The target was a HigA2-like helix-turn-helix domain-containing protein from Caudoviricetes.

Target sequence: MSNNLYDLFEEDPTKASLLQVKAHVAIVIIQHVRASGLSQAEVGRLAKLTQPRVSELMRGRLHLFSLQALLNFAHRIGVPTNSACDGIQHVLRLG

Starting nanobody, numbered sequentially rather than by an antibody scheme: QVQLQESGGGLVQAGGSLRLSCAASGTTSRILTMGWYRQAPGKERELVASIFPGGTTFYADSVKGRFTISRDNAKNTVYLQMNSLKPEDTAVYYCAVASSLGFLSAEDYDYWGQGTQVTVSS

In silico complex, binder last:
């Protein structure tokens, strides 16, 4: 009998593309905040989020955020749009 | 439950290369985030690299350009290719996986391997 065919790393390609975009946007945000030198309290004021919420993002807890929330966050803290899309353009192309 | 088995550690000269492997097995939750941590004597455990669904990667600054994380979904295996090794890379390397997208805090990883020693001699 073959081992359980439930692939532990298997991903639905459509879901994987969404998660890829989400992870990339979050990483750009985190790197932007680290480079800025802003405190989490200051980031919270800019992003209109509580400091504990900012802390969750900065710890990389991406399962707590929707893609829309991450994009709003990026916008509010001044992450350039081309920076947010760089590296995932292949996922975003429609055609 | 998920079990993780690391391999590929050892002794290597500075400037050399090693490839670590982490084979995962189990019958529970699908794994989303996979990563490698390391712990040097007297230091806290630190993230080395993470890989997400779709292939997005994250690296600690100290290893960027030298280390590459990858995965083979058909084999349920994650790899860490370590090139241009330095004595400062000497540590026990741990494979870790999560059923969530958390990656920067060790507390968000659900399953851990036993670790494999990497020693880089000058």
């Amino acid at each position: 009998m073959s081992n359980n065919l439930y692939d532990l790393f298997e991903e639905d390609p459509t879901k994987a593309s969404l998660l890829q975009v989400k992870a990339h946007v979050a990483i750009v945000i985190i790197q932007h905040v680290r480079a800025s030198g802003l405190s989490q309290a200051e980031v919270g004021r800019l992003a209109k989020l509580t400091q504990p919420r900012v802390s969750e993002l900065m710890r990389g807890r991406l399962h707590l955020f929707s893609l829309q929330a991450l994009l709003n966050f990026a916008h509010r803290i001044g992450v350039p749009t081309n920076s947010a899309c760089d590296g995932i353009q292949h996922v975003l192309r429609l055609g | 439950q998920v079990q993780l088995q690391e391999s590929g550690g050892g002794l290597v000269q500075a400037g050399g290369s090693l490839r670590l492997s982490c084979a995962a097995s189990g019958t529970t939750s699908r794994i989303l985030t996979m990563g490698w941590y390391r712990q040097a004597p007297g230091k806290e455990r630190e993230l080395v690299a993470s890989i997400f669904p779709g292939g997005t990667t994250f690296y600690a600054d100290s290893v960027k350009g030298r280390f590459t994380i990858s995965r083979d979904n058909a084999k349920n295996t994650v790899y860490l290719q370590m090139n241009s090794l330095k004595p400062e890379d000497t540590a026990v390397y741990y494979c870790a996986v999560a059923s969530s997208l958390g990656f920067l805090s060790a507390e968000d990883y659900d399953y851990w391997g036993q670790g494999t020693q990497v020693t880089v001699s000058s």

Every structure and binding outcome here was predicted by computation, not measured.

The first candidate carried Thr56Val + Ser100Gly. In the starting nanobody, which served as the baseline, Thr56 in CDR2 rested on target Ala23, and Ser100 in CDR3 on target His63. The pair was predicted to be harmful. No reliable binding pose emerged, so neither replacement could be singled out.

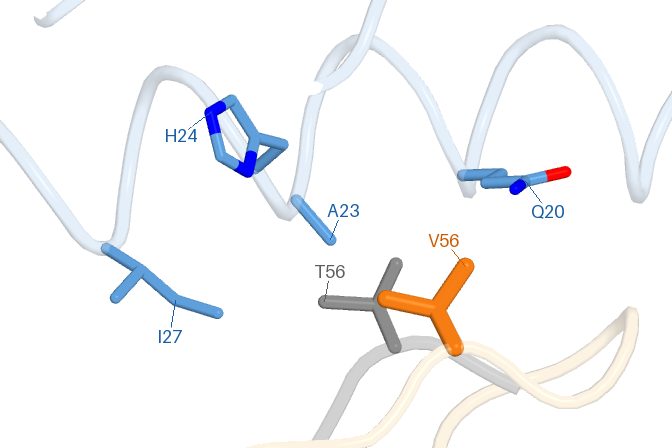
Thr56Val is shown near target Gln20, Ala23, His24 and Ile27, with the old side chain gray, the new one orange and target residues blue. The close-ups each come from a single predicted structure, whose polar contacts are dashed; a bond that most other predictions lack is treated as absent in the text.

Thr27Asp + Leu101Ile came next. Thr27 in CDR1 only grazed target Asn4, whereas Leu101 in CDR3 lay against target Leu19, Lys22 and Leu62. This candidate was predicted to bind worse, and its placement was uncertain. Isoleucine branches closer to the backbone than leucine and may have fitted poorly, though the added charge could also have mattered.

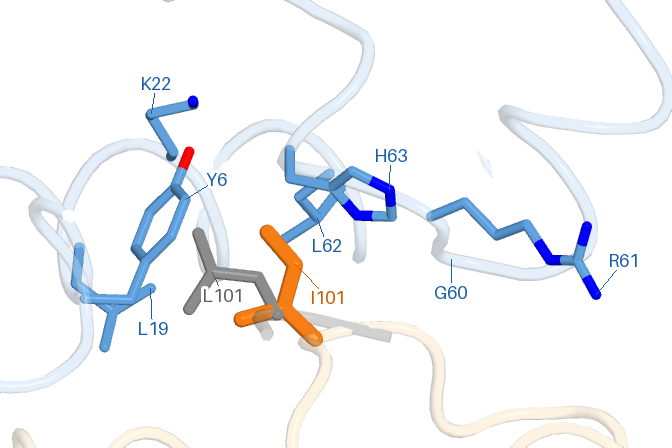
Leu101Ile is shown with target Leu19, Lys22, Leu62 and His63.

Pro53Asn + Thr56Gln + Ser100Thr + Phe103Leu altered CDR2 and CDR3 together. Pro53 touched target Ala16 and Leu19, Thr56 target Ala23, and Ser100 target His63. Phe103 leaned on target Gly60 and Leu62, with a backbone hydrogen bond to that glycine. By the model, the candidate was far less likely to bind, and it found no dependable pose. Polar amides and a smaller hydrophobe plausibly covered this nonpolar surface less well.

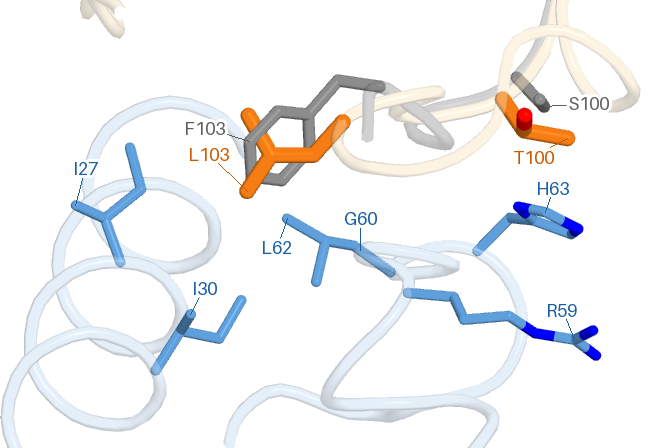
Phe103Leu and Ser100Thr are overlaid on the earlier pose near target Ile27, Ile30, Leu62 and His63.

In Thr28Arg + Leu32Ala + Ser100Lys + Asp108Ser, the CDR1 residues Thr28 and Leu32 had just brushed target Leu8 and Leu19, respectively. Ser100 met target His63, and Asp108 in CDR3 formed a salt bridge with target Arg61. The modelled interface deteriorated sharply, leaving no trustworthy structure. Removing an acid while adding two bases may have been unfavorable near the target's arginines.

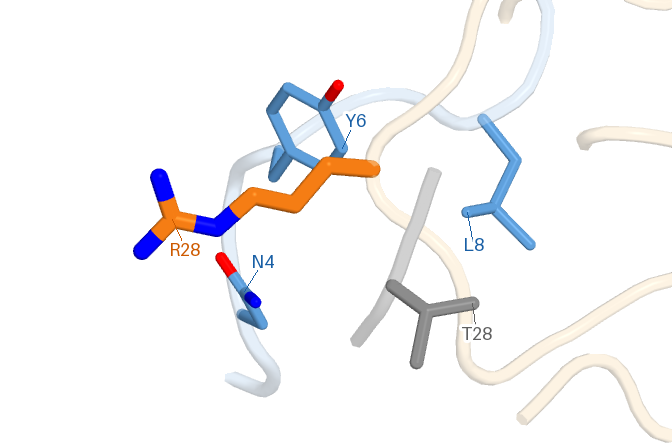
Thr28Arg is overlaid on the earlier pose beside target Asn4, Tyr6 and Leu8.

Leu101Lys + Leu104Ile replaced two CDR3 leucines, the first lying on target Leu19, Lys22 and Leu62, the second on target Ile30, Arg59 and Gly60. The candidate was predicted to bind better and became the baseline. In a shifted pose, Lys101 made a hydrogen bond involving the backbone with target His63. Ile104 retained target Ile30 and Arg59 and added a backbone-to-backbone bond with the latter. Binder Phe58 reached target Ile30, while binder Arg71 lost its salt bridge to target Glu11. The new hydrogen bonds may have anchored the loop better.

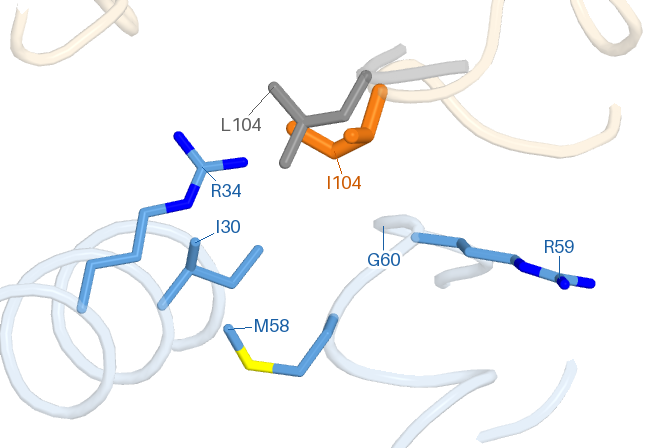
Leu104Ile is shown with target Ile30, Arg59 and Gly60.

Lys101Glu + Ser105Thr followed, again in CDR3. Lys101 had its bond to target His63, and Ser105 hardly reached target Arg59. The modelled interface improved, and both replacements were carried forward. Glu101 formed a salt bridge with target Lys22 and packed against target Leu19, Leu62 and His63. Thr105 hydrogen-bonded to target Arg59, and binder Ile31 gained a backbone bond with target Glu10. An acid probably suited the neighboring lysine better than another base had, although the threonine may have shared the credit.

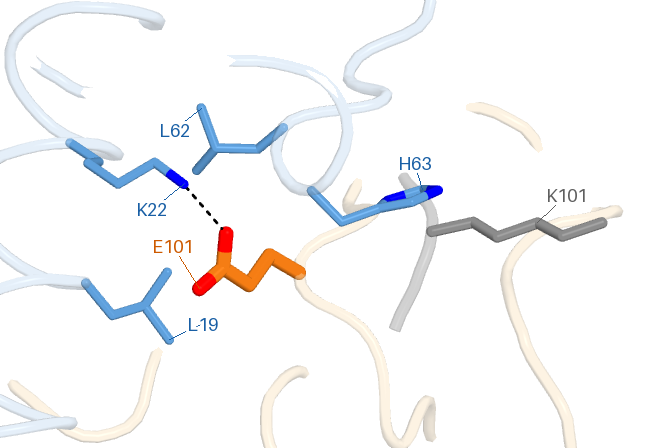
Lys101Glu is shown near target Leu19, Lys22, Leu62 and His63, with the old binder overlaid on the new pose.

The next candidate was Ser29Val + Ile31Met + Met34Val + Phe103Leu. In CDR1, Ser29 skimmed target Asp7 and Leu8, Ile31 packed on target Leu8 and Phe9, and Met34 also met that phenylalanine. Phe103 now spanned target Ile27, Ile30, Gly60 and Leu62. The set was predicted to be very harmful, and no credible pose was found. Every new side chain was hydrophobic, which suggested that shape mattered as well as nonpolar character.

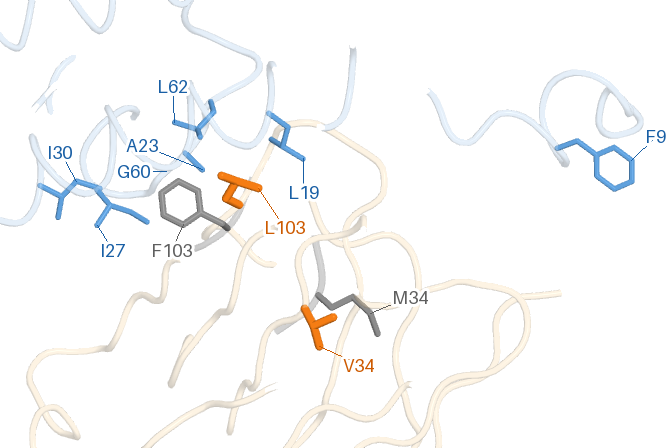
Phe103Leu and Met34Val are shown with target Phe9, Ile27, Ile30 and Leu62.

Thr57Ala + Ser99Thr + Ser100Gly + Gly102Val involved residues at the margins. Thr57 in CDR2 grazed target Ile27. In CDR3, Ser99 had no consistent partner, Ser100 rested on target His63, and Gly102 skimmed target Gly60, Leu62 and His63. This candidate was more likely to bind, by the model, and became the baseline. The new residues made little contact themselves, but binder Glu101 gained backbone bonds with target Leu62 and His63, while binder Glu107 lost a salt bridge to target Arg59. Moving the flexible glycine may have let CDR3 align better with the target backbone.

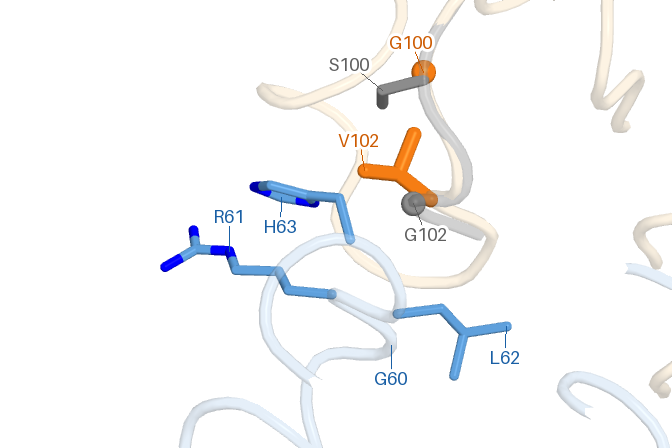
Gly102Val and Ser100Gly are shown beside target Gly60, Arg61, Leu62 and His63.

Gly26Ala + Phe103Asp changed a CDR1 glycine that barely met target Leu8 and the ring covering target Ile27, Ile30, Gly60 and Leu62. Predicted binding became much worse, with no reliable pose. The likelier cause was the aspartate, since burying a short, charged side chain among hydrophobic residues is costly.

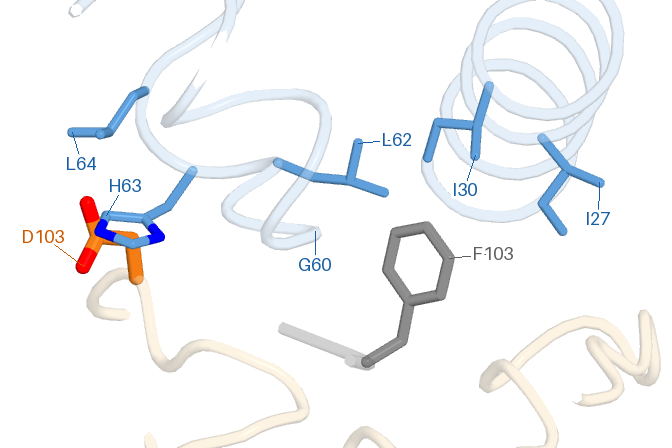
Phe103Asp is overlaid on the earlier pose among target Ile27, Ile30, Gly60 and Leu62.

Thr28Ala + Glu101His paired a residue that brushed target Leu8 with the glutamate bridging to target Lys22. The model rated this candidate much less likely to bind. Ala28 remained peripheral. His101 still packed on target Leu19, Leu62 and His63, but lacked both the salt bridge and the backbone bond to target His63. Packing alone apparently could not make up for those polar contacts.

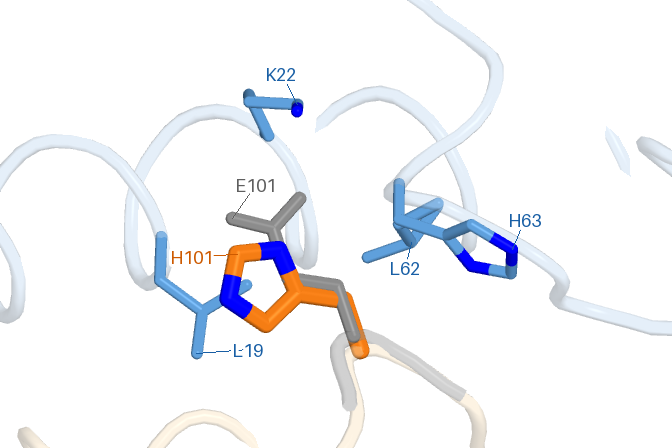
Glu101His is shown with target Leu19, Lys22, Leu62 and His63.

Ala57Thr + Phe58Ser altered CDR2, where Ala57 grazed target Ile27 and Phe58 lay across target Ile27 and Ile30. The pair was predicted to be strongly harmful, and the nanobody could not be placed with confidence. Earlier baselines had accommodated Thr57, so suspicion fell mainly on the serine, which was too small and polar to cover the two isoleucines.

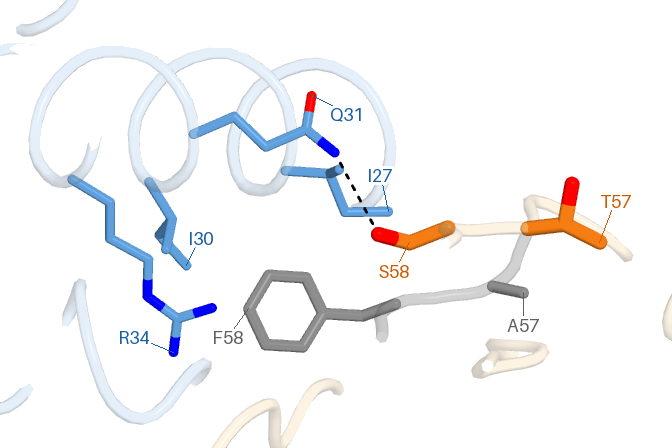
Phe58Ser and Ala57Thr are shown near target Ile27, Ile30, Gln31 and Arg34.

With Glu101Ile + Val102Glu, the acid moved one place along CDR3. Glu101 had paired with target Lys22, while Val102 lightly touched target Gly60, Arg61 and His63. The modelled interface deteriorated. Ile101 preserved the packing but neither the salt bridge nor the backbone bonds, and Glu102 hydrogen-bonded to target His63. The pose shifted, separating binder Ile31 from target Leu8 and Phe9. The acid seemed to be useful only where it could reach the lysine.

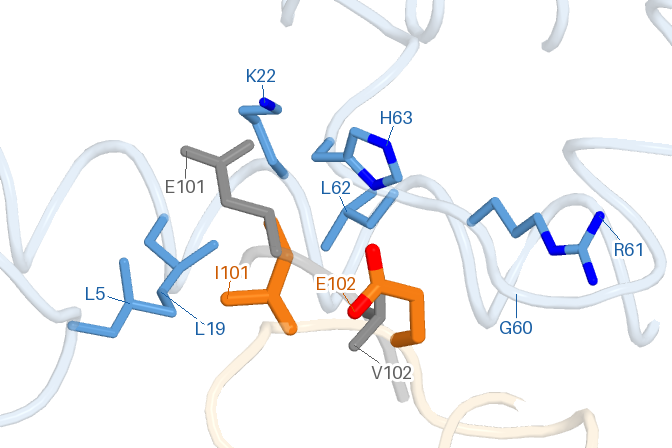
Glu101Ile and Val102Glu are shown with target Leu19, Lys22, Arg61 and His63.

Another candidate combined Pro53Ile + Gly54Leu + Ala57Thr + Glu101Leu. Pro53 sat on target Ala16 and Leu19, the Gly54 backbone bonded to target Gln20, Ala57 skimmed target Ile27, and Glu101 bridged to target Lys22. It was predicted to bind far worse. Leu101 kept the backbone bonds without the salt bridge. In a shifted pose, Ile53 and Leu54 both reached target Phe9, while binder Ile31 lost target Leu8 and Phe9. The bulkier CDR2 may have displaced CDR1, though Ile31 had also come away without it.

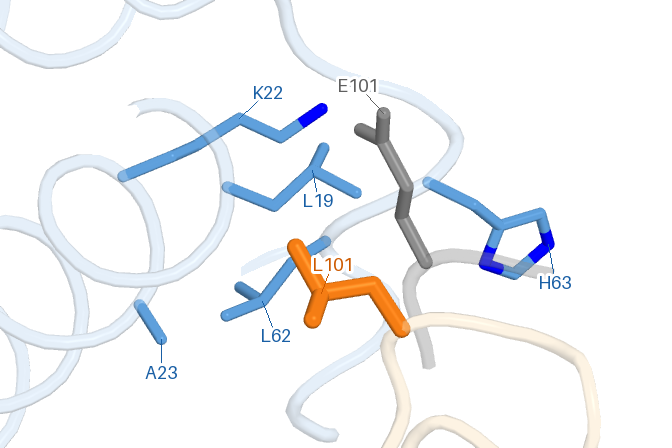
Glu101Leu is shown near target Leu19, Lys22, Ala23 and Leu62.

Phe52Lys + Glu101Leu replaced a CDR2 ring lying on target Leu19, Ala23 and Leu62, along with the acid beside target Lys22. By the model, binding became far less likely, and no convincing pose remained. Placing a charge on a nonpolar patch probably compounded the removal of the acid.

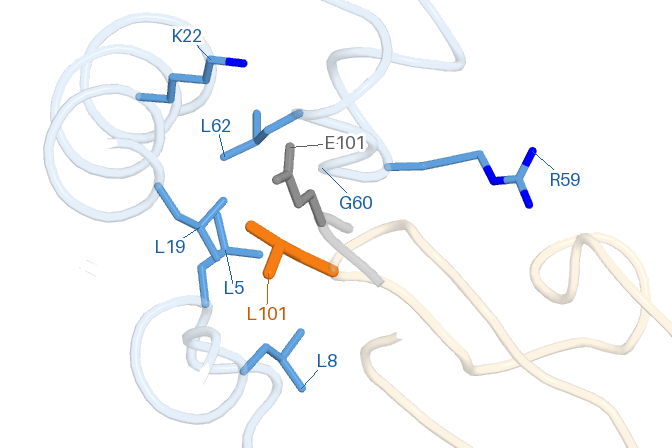
Glu101Leu is shown with target Leu19, Lys22, Gly60 and Leu62.

In Thr56Val + Glu101Leu + Ile104Leu + Thr105Ser, the old residues had touched target Ala23, Lys22, Gly60 and Arg59, respectively, among other partners. The modelled interface deteriorated greatly. Val56 and Leu104 gained packing on target Gln20 and Ile30, respectively, but Leu101 offered no salt bridge and Ser105 lost the hydrogen bonds to target Arg59. The pose shifted, and binder Ile31 again left target Leu8 and Phe9. Extra hydrophobic contact apparently did not compensate.

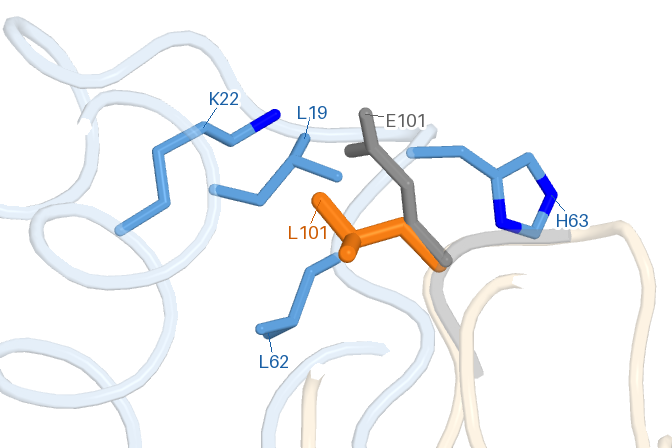
Glu101Leu is shown beside target Leu19, Lys22, Leu62 and His63.

Ile31Asn + Ile104Asn affected both CDR1 and CDR3. Ile31 packed on target Leu8 and Phe9, with backbone bonds to target Leu8 and Glu10, and Ile104 lay on target Arg59 and Gly60. These replacements were predicted to be very harmful and gave no dependable pose. Asparagine is near isoleucine in size, so its polarity was a plausible cause at either site.

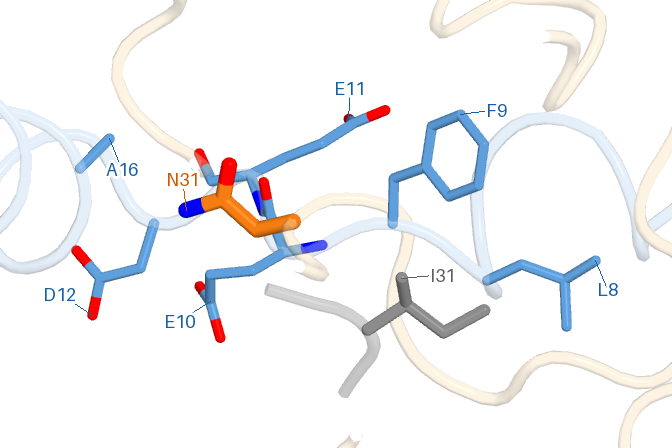
Ile31Asn is overlaid on the earlier pose near target Leu8, Phe9 and Glu10.

Arg30Leu + Asp108Trp exchanged two charged residues for hydrophobic ones. Arg30 in CDR1 by then only brushed target Asp7 and Leu8, while Asp108 held its salt bridge with target Arg61. The candidate was predicted to bind much worse, and its position was unresolved. Tryptophan could not supply the charge pairing, which may explain part of the decline.

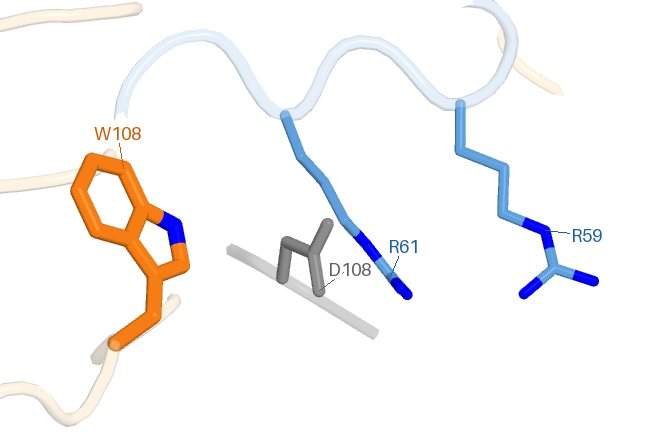
Asp108Trp is overlaid on the earlier pose beside target Arg59 and Arg61.

The best design overall carried Thr57Ala + Ser99Thr + Ser100Gly + Leu101Glu + Gly102Val + Leu104Ile + Ser105Thr. It was predicted to bind far better than the starting nanobody, although its modelled interface was only moderately certain.

Final sequence: QVQLQESGGGLVQAGGSLRLSCAASGTTSRILTMGWYRQAPGKERELVASIFPGGTAFYADSVKGRFTISRDNAKNTVYLQMNSLKPEDTAVYYCAVATGEVFITAEDYDYWGQGTQVTVSS

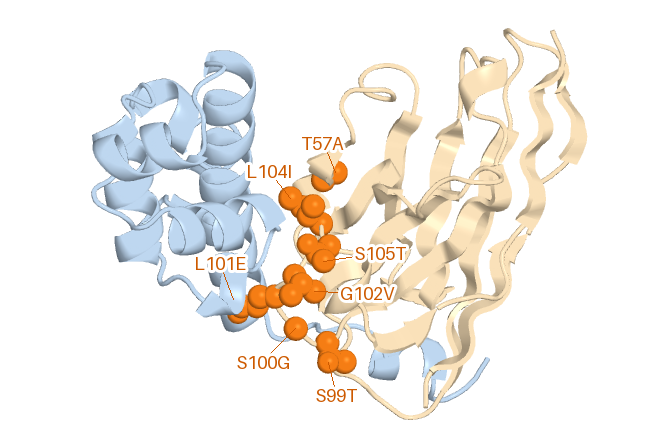
The whole final complex is shown with the target pale blue, the binder pale orange and the side chains that differ from the start as orange spheres.

Because replacements always came in groups, the preferences of individual positions remained inferences. The predictions favored hydrophobic cover at several sites: binder Ile31 and Met34 against target Phe9, Phe52 and Pro53 against target Leu19, and the rings of Phe58 and Phe103 over target Ile27 and Ile30. They also favored two acids in CDR3, Glu101 facing target Lys22 and Asp108 facing target Arg61. That loop did best with Gly100, Val102, Ile104 and Thr105, in a shape that allowed backbone hydrogen bonds to target Arg59, Gly60, Leu62 and His63.

The predictions weighed against shrinking the aromatic residues, putting polar or charged groups on the hydrophobic patches, and giving up either acid for a neutral side chain. They also disfavored candidates that gained packing elsewhere while drawing binder Ile31 away from target Leu8 and Phe9.